Single-residue changes in a minibinder against a LicD family protein

The starting design was a 72-residue helical minibinder that could not be placed with confidence on its target, a LicD family protein from Spirochaetota. All structures and outcomes below were computed, and statements about binding describe predicted interfaces that were not checked by experiment.

Target sequence: MARCKPIQNPRQLLENMVIIRDILVSNNIRCFLHFGTLLGAIREKNFIPHDDDADLGVFINDFDKVIDLLPVFLSHGFEFNSQRFGRLLQFIRNDEQVDIFFVTQTWGLFGKKWAIDERTTVPYKFLSDFEITNFLGYDFLIPKQPERLMRNLYGRTWQIPLKNIPSRTNLSWRIKKLLLHPDKIIFYIFRFINTQKRKLFKNGG

Starting design: MEKLTKKEQEVLELAMKLPGDEGKKDAIKDYFYARRRGDEERVRDSMREILSGFPNSKDLAEFLAALKAADK

Backbone model:
């Protein structure tokens, strides 16, 4: 159940984030503000105007623990969905969505990096240390050098709200990254074909 | 390919009785095989496909509970 609608109830969204944070922390799972939510926390001291969800990051080594907790999230009224090509789980409660991105270690040309979604990487140092920030009255972890991280992700003009719709920029950037990395398209195509072959072989045989 | 254990086969049969995409059968098998080989990236990829194969969060939670019991 992927959603692309604006935040309707910021208090509800914040409540959802707090419940998720508390469940994760009480199970020794570190979570931190991510993407547009991190940007909003440091630039706006709020959610970004016209944003459509909240974003949290979790390290991939805690993936199995999060999966084990899905019944607990259900008991708090969450529904959840997974994007097949993404590294995220979507948690929806009372019509407001929180995404958890599972960040993974990868390698770039000049050393270790973090893959922070299926198409975006950052230098390893940006997720090595964390600090606490107060976001809308609640403590959340953020990367220790958040302004440098925002500059890396959104460019030198990250402090300027460009028409206050950064998701449009992200779409154009996603398309550009896809054209620059056609091997990832081929990988996903091969996975899809193999899945269909298994379906056809099983049904036909 | 390796055969499933009795517990693994029971989990697979439970999943196939629940509504959802038939492709979850192959994803569940891949999950068990990747688990035995210690192929962590394949385990995570298989789990993501399994999650996508269940349209209903309550059925998914039932399957995940059974899966956890079989992983012991």
């Amino acid at each position: 159940m992927a959603r692309c609608k604006p935040i309707q109830n910021p208090r509800q969204l914040l409540e959802n984030m707090v419940i998720i944070r508390d469940i994760l922390v009480s199970n020794n799972i570190r979570c931190f503000l991510h993407f547009g939510t991190l940007l909003g926390a440091i630039r706006e001291k709020n959610f970004i105007p016209h944003d459509d969800d909240a974003d949290l990051g979790v390290f991939i080594n805690d993936f199995d623990k999060v999966i084990d907790l899905l019944p607990v999230f259900l008991s708090h009224g969450f529904e959840f969905n997974s994007q097949r090509f993404g590294r995220l789980l979507q948690f929806i409660r009372n019509d407001e969505q929180v995404d958890i991105f599972f960040v993974t270690q990868t390698w770039g040309l000049f050393g270790k990096k973090w893959a922070i979604d299926e198409r975006t990487t950052v230098p390893y140092k940006f997720l090595s240390d964390f600090e606490i920030t107060n976001f809308l009255g609640y403590d959340f972890l953020i990367p220790k050098q958040p302004e440098r991280l925002m500059r890396n992700l959104y460019g030198r003009t990250w402090q300027i709200p460009l028409k206050n719709i950064p998701s449009r920029t992200n779409l154009s950037w996603r398309i550009k990254k896809l054209l620059l990395h056609p091997d990832k398209i081929i990988f996903y195509i091969f996975r899809f074909i193999n899945t269909q072959k298994r379906k056809l072989f099983k049904n036909g045989g | 390919m390796e055969k499933l254990t009795k517990k693994e086969q029971e989990v697979l049969e439970l999943a196939m009785k629940l509504p959802g995409d038939e492709g979850k059968k192959d994803a569940i098998k891949d999950y068990f095989y990747a688990r035995r080989r210690g192929d962590e990236e394949r385990v995570r990829d298989s789990m993501r496909e399994i999650l996508s194969g269940f349209p209903n969060s309550k059925d998914l939670a039932e399957f995940l509970a059974a899966l956890k019991a079989a992983d012991k």

Each mutant carried one change to the binder and was compared with the baseline, the best design up to that point.

1. The p.Lys29Arg mutant ranked about level with the starting design and was not kept. The change preserved a positive charge in binder helix 2, and the binding mode remained uncertain.

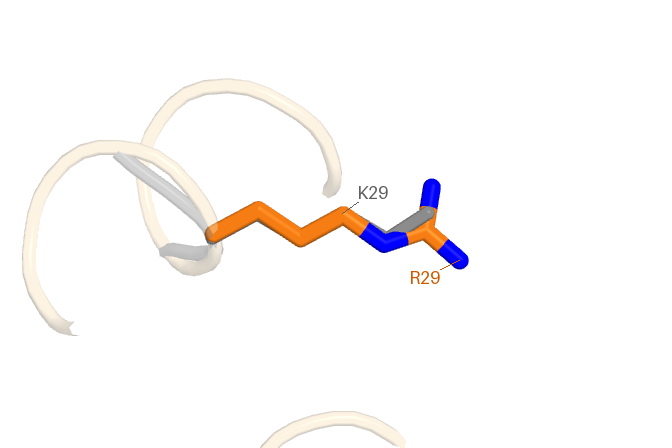
Close-up of p.Lys29Arg, with the old side chain in gray and the new in orange; target residues, blue in close-ups, are here too distant to be drawn. Dashes in these pictures mark polar contacts in a single prediction; some don't hold up in repeat predictions, and the text doesn't count them.

2. With p.Leu51Arg, in helix 3, predicted affinity fell, and leucine was retained. A hydrophobic side chain had become a charged one, but neither design had a reliable placement from which to explain the loss.

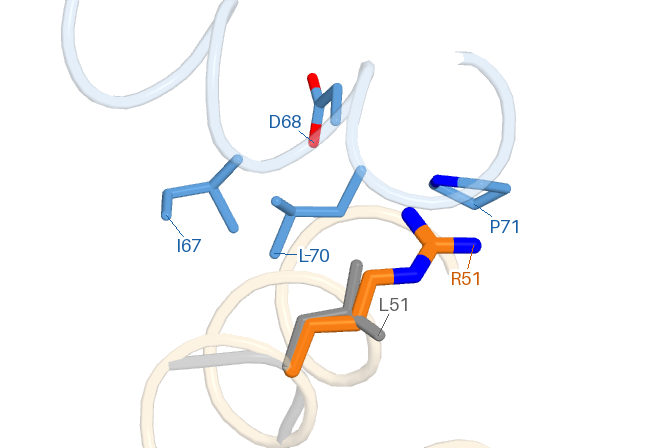
The p.Leu51Arg change with target Ile67, Asp68, Leu70 and Pro71, the old binder laid onto the new pose.

3. The p.Asp26Asn change was computed to be neutral and was set aside. Removing this negative charge from helix 2 left the binder's position unresolved.

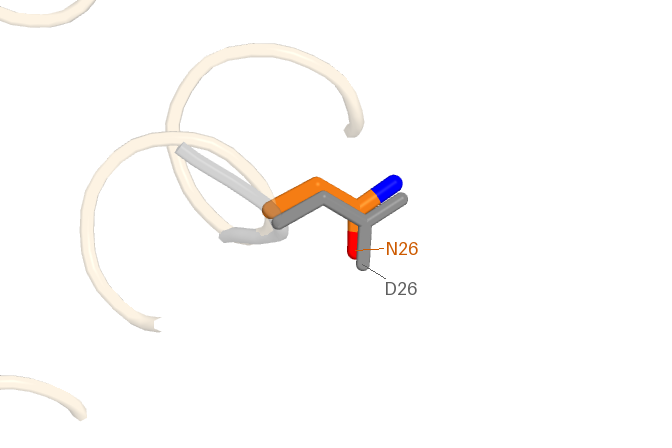
The p.Asp26Asn change, with the old binder laid onto the new pose and no target residue near enough to draw.

4. The ranking was essentially unchanged by p.Glu49Ala, in helix 3. The binder had no well-defined site with or without this carboxylate, and the baseline stood.

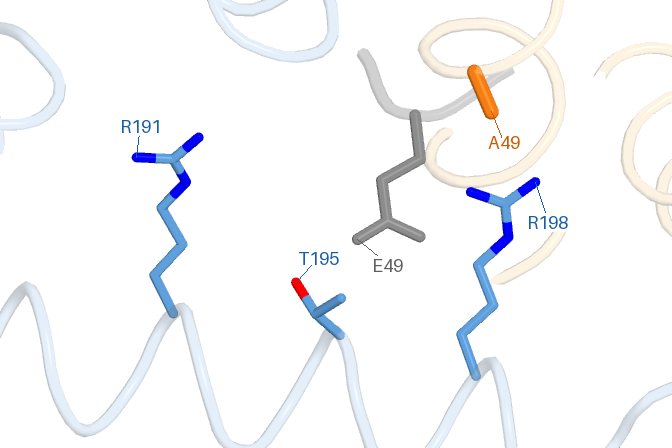
The p.Glu49Ala change with target Arg191, Thr195 and Arg198.

5. The p.Ser57Ala mutant ranked worse and was dropped. It lacked a hydroxyl in helix 4, but with both poses uncertain, the loss could not be traced to a contact.

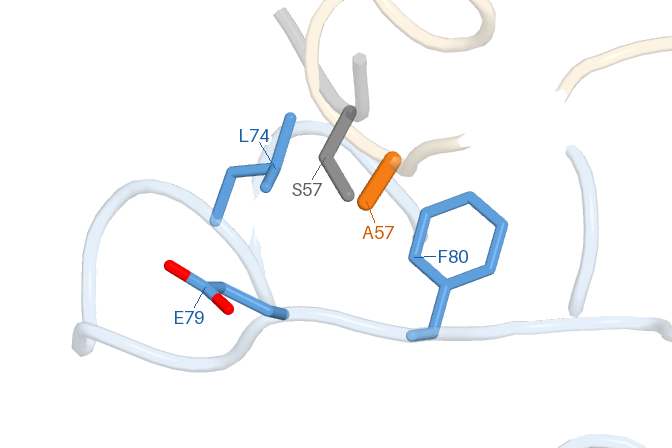
The p.Ser57Ala change with target Leu74, Glu79 and Phe80.

6. With p.Leu51Ile, predicted affinity rose sharply, and this mutant became the baseline. The binder now took a defined pose, with Ile51 of helix 3 against target strand residues Asn81 and Ser82. Isoleucine matches leucine in size but branches closer to the backbone. Given that arginine had ranked worse, the position probably called for a nonpolar side chain of a particular shape.

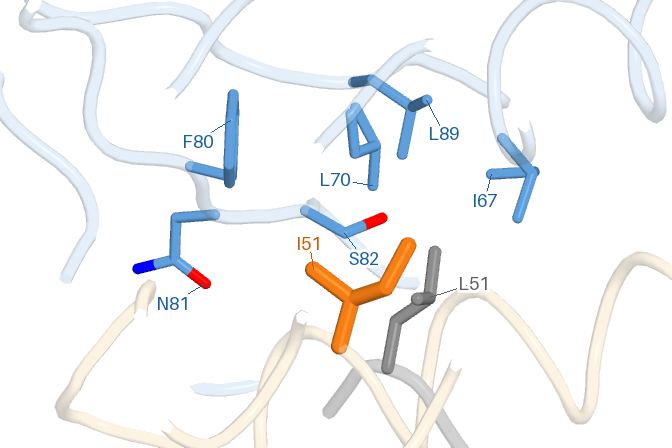
The p.Leu51Ile change with target Ile67, Leu70, Phe80, Asn81, Ser82 and Leu89.

7. The p.Glu41Trp change, in helix 3, was computed to be strongly unfavorable and was rejected. Binder Glu41 had formed a salt bridge with target Arg87, whereas the mutant could no longer be placed reliably. The lost charge pair, the bulk of the indole or both may have been responsible.

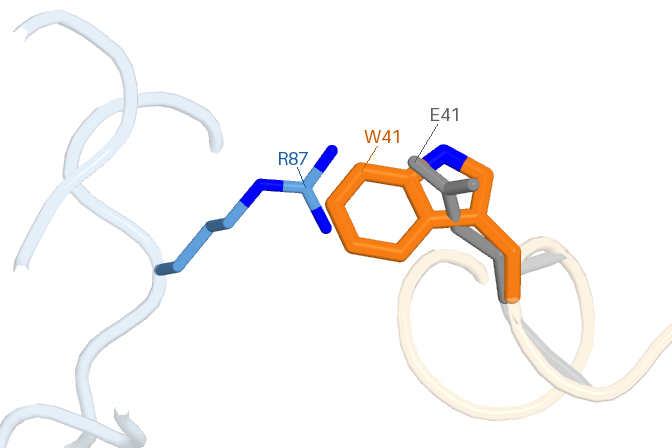
The p.Glu41Trp change with target Arg87, the mutant laid onto the earlier design's pose.

8. The p.Arg48Phe mutant ranked far better, and the change was carried forward with Ile51. In helix 3, Arg48 had lain against target Phe63, Ser82 and Arg87, bringing its positive charge close to that of Arg87. Phe48 still met Phe63 and Arg87, also reached target Leu88, Leu89 and Phe102, and made a backbone hydrogen bond to Ser82. The ring probably both relieved charge repulsion and filled a largely hydrophobic patch.

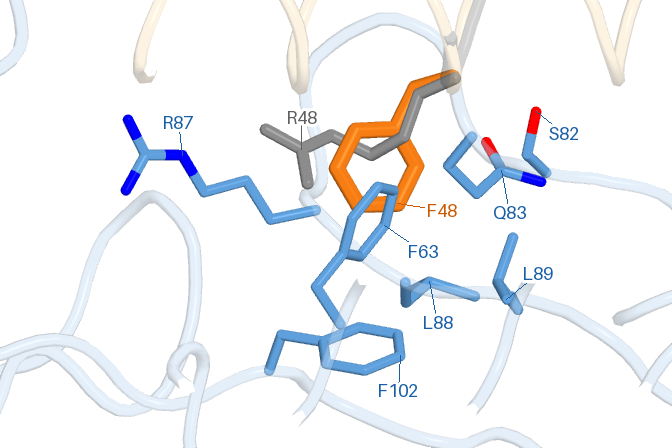
The p.Arg48Phe change with target Phe63, Ser82, Arg87, Leu88, Leu89 and Phe102, the old binder laid onto the new pose.

9. Predicted affinity held steady with p.Asp30Trp, which was not adopted. Asp30, in helix 2, had only grazed target Lys202, and tryptophan found no lasting partner, suggesting a peripheral position. Binder Ile51 gained contact with target Leu89 without evident benefit.

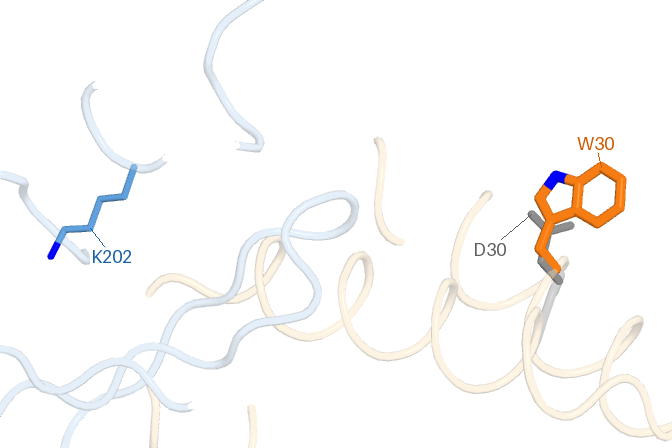
The p.Asp30Trp change with target Lys202.

10. In helix 4, p.Lys68Gln was computed to be unfavorable, so lysine stayed. The salt bridge between binder Lys68 and target Asp68 gave way to a hydrogen bond, while binder Ile51 gained contact with target Leu89. A neutral amide was apparently a poorer partner for the carboxylate than a charged amine.

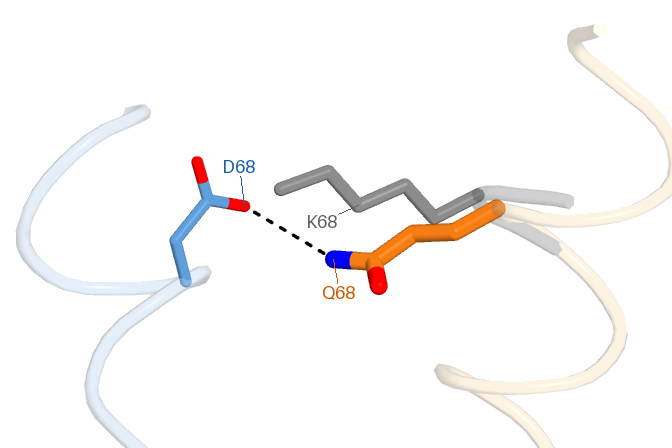
The binder's p.Lys68Gln change with target Asp68.

11. Predicted affinity fell steeply with p.Leu64Arg, and the mutant was discarded. Leu64, in helix 4, had lightly brushed target Ile67 and Leu70. Arginine pressed against Ile67, but the binder shifted, losing the packing of its Glu49 against target Arg84 and of its Ser57 against target Glu79. A long, charged side chain seemed hard to accommodate beside this nonpolar surface.

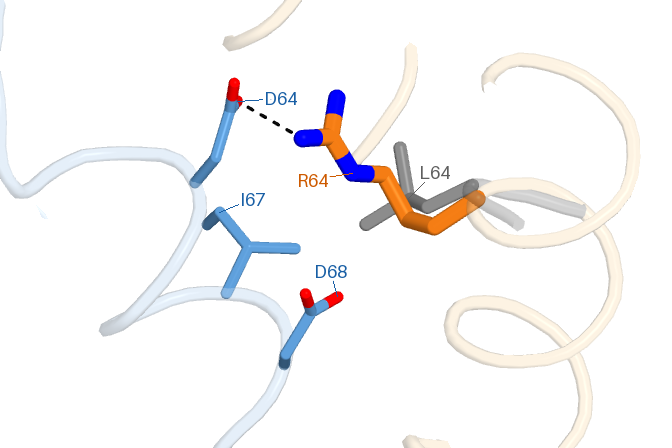
The p.Leu64Arg change with target Asp64, Ile67 and Asp68, the old binder laid onto the new pose.

12. At the same position, p.Leu64Gln ranked far worse than the baseline, and leucine was kept. Glutamine rested on target Ile67 and hydrogen-bonded to target Asp68, and binder Ile51 gained contact with target Leu89. These added contacts did not explain the loss. Together with the arginine result, it suggested that polar groups were costly here, perhaps because they became partly shielded from water.

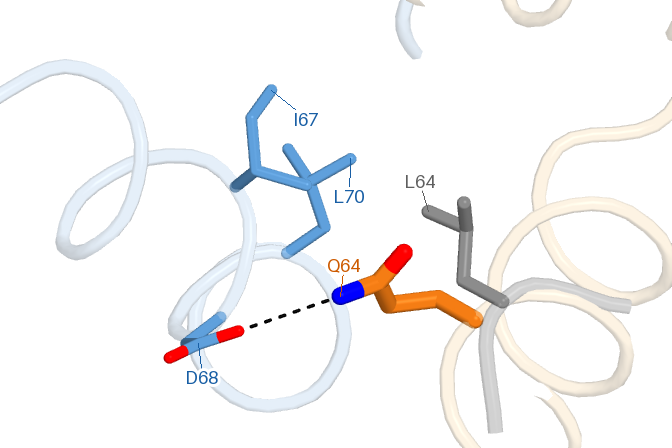
The p.Leu64Gln change with target Ile67, Asp68 and Leu70.

13. The p.Phe48Trp change was computed to be highly unfavorable and was not retained. Tryptophan kept the contacts with target Phe63, Arg87, Leu88, Leu89 and Phe102, and the backbone hydrogen bond to Ser82. Elsewhere, binder Leu64 settled against target Ile67, but binder Glu41 lost its salt bridge to Arg87. The larger ring may have fitted only by disturbing that neighboring pair.

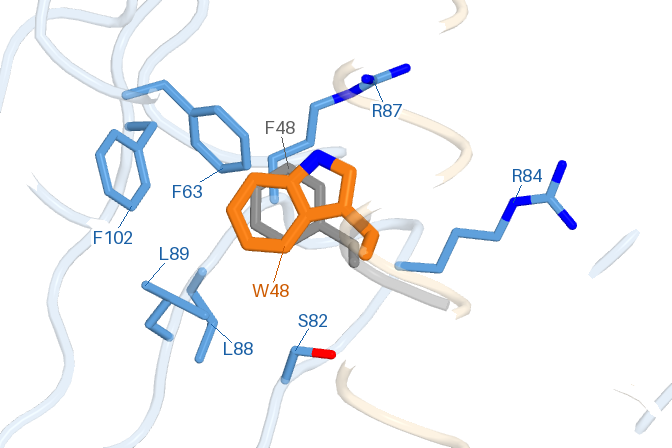
The p.Phe48Trp change with target Phe63, Ser82, Arg84, Arg87, Leu88, Leu89 and Phe102.

14. With p.Ala61Val, predicted affinity rose, and the change joined Ile51 and Phe48 in the baseline. Ala61, in helix 4, had scarcely reached target Leu74, whereas valine nestled against Leu70, Pro71 and Leu74. Its extra methyl groups probably filled a gap over this hydrophobic, helical part of the target.

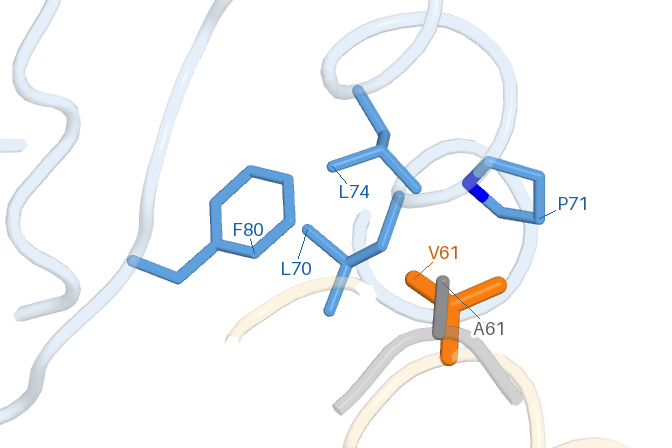
The p.Ala61Val change with target Leu70, Pro71, Leu74 and Phe80.

15. The p.Glu40Lys mutant ranked about the same, leaving the baseline as it was. Neither side chain at this helix 3 position engaged the target consistently, which was probably why a charge reversal was tolerated.

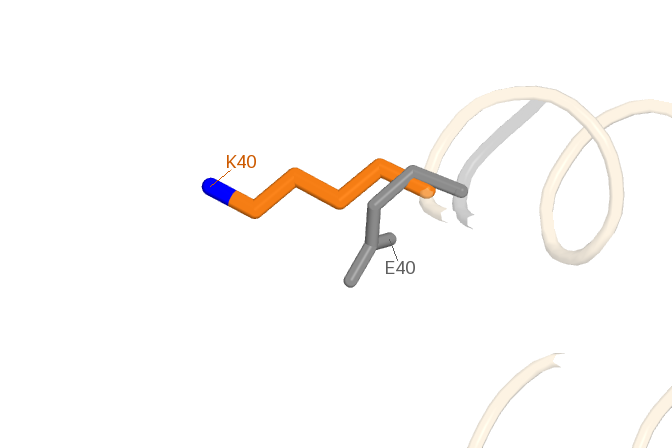
The p.Glu40Lys change, with no target residue near enough to draw.

16. The p.Leu60Asp change, in helix 4, ranked worse and was not kept. Both side chains lay against target Phe80. In the mutant, binder Ile51 and Val61 also reached Phe80, and binder Asp21 formed a salt bridge with target Arg84, while binder Phe48 lost contact with Arg84. That loss, or the cost of holding a carboxylate against a nonpolar ring, may have outweighed the gains.

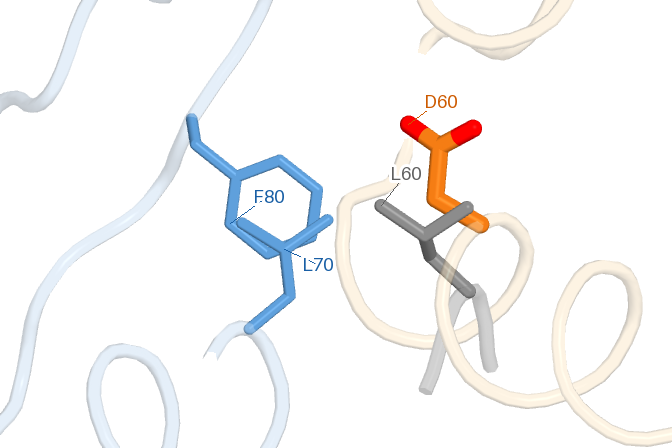
The p.Leu60Asp change with target Leu70 and Phe80.

The best design overall was mutant 14, which combined p.Leu51Ile, p.Arg48Phe and p.Ala61Val. It ranked far better than the starting design and had a confidently predicted interface.

Final design: MEKLTKKEQEVLELAMKLPGDEGKKDAIKDYFYARRRGDEERVRDSMFEIISGFPNSKDLVEFLAALKAADK

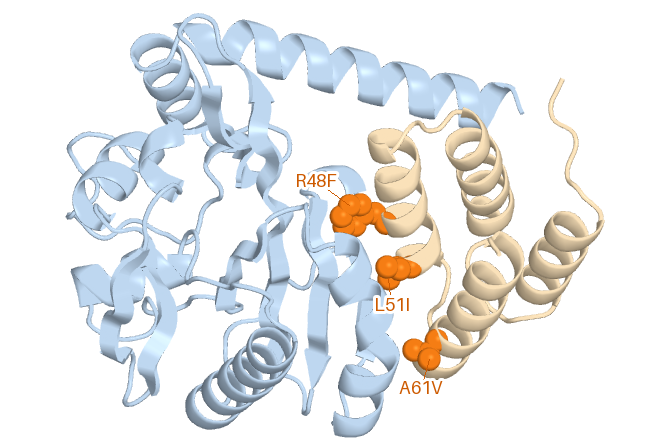
The final complex, with the target in pale blue, the binder in pale orange and the side chains from p.Arg48Phe, p.Leu51Ile and p.Ala61Val as orange spheres.

The predictions favored a binder that covered the target's hydrophobic helix faces and adjoining strands with helices 3 and 4. At binder position 48, phenylalanine suited the patch around target Phe63, Leu88, Leu89 and Phe102 far better than arginine or tryptophan. Compact, β-branched side chains were preferred at position 51 (isoleucine, against target Asn81 and Ser82) and position 61 (valine, against target Leu70, Pro71 and Leu74). Leucine was favored over the polar replacements tried at positions 60 and 64. Binder Arg44 and Met47, which were never varied, added packing around target Phe63.

Around this core, the predictions favored complementary charges, with binder Glu41 for target Arg87 and binder Lys68 for target Asp68, although only the latter pair appeared among the final model's contacts. That model also paired binder Asp45 with target Arg198 and binder Glu49 with target Arg84, and hydrogen bonds joined binder Ser52 and Ser57 to target Ser82 and Phe80, respectively. None of those four binder positions was varied once the pose was defined. The predictions argued against removing the charges at binder positions 41 and 68, placing a positive charge or a larger ring at 48, and putting polar groups against target Ile67 or Phe80, even where doing so added contacts.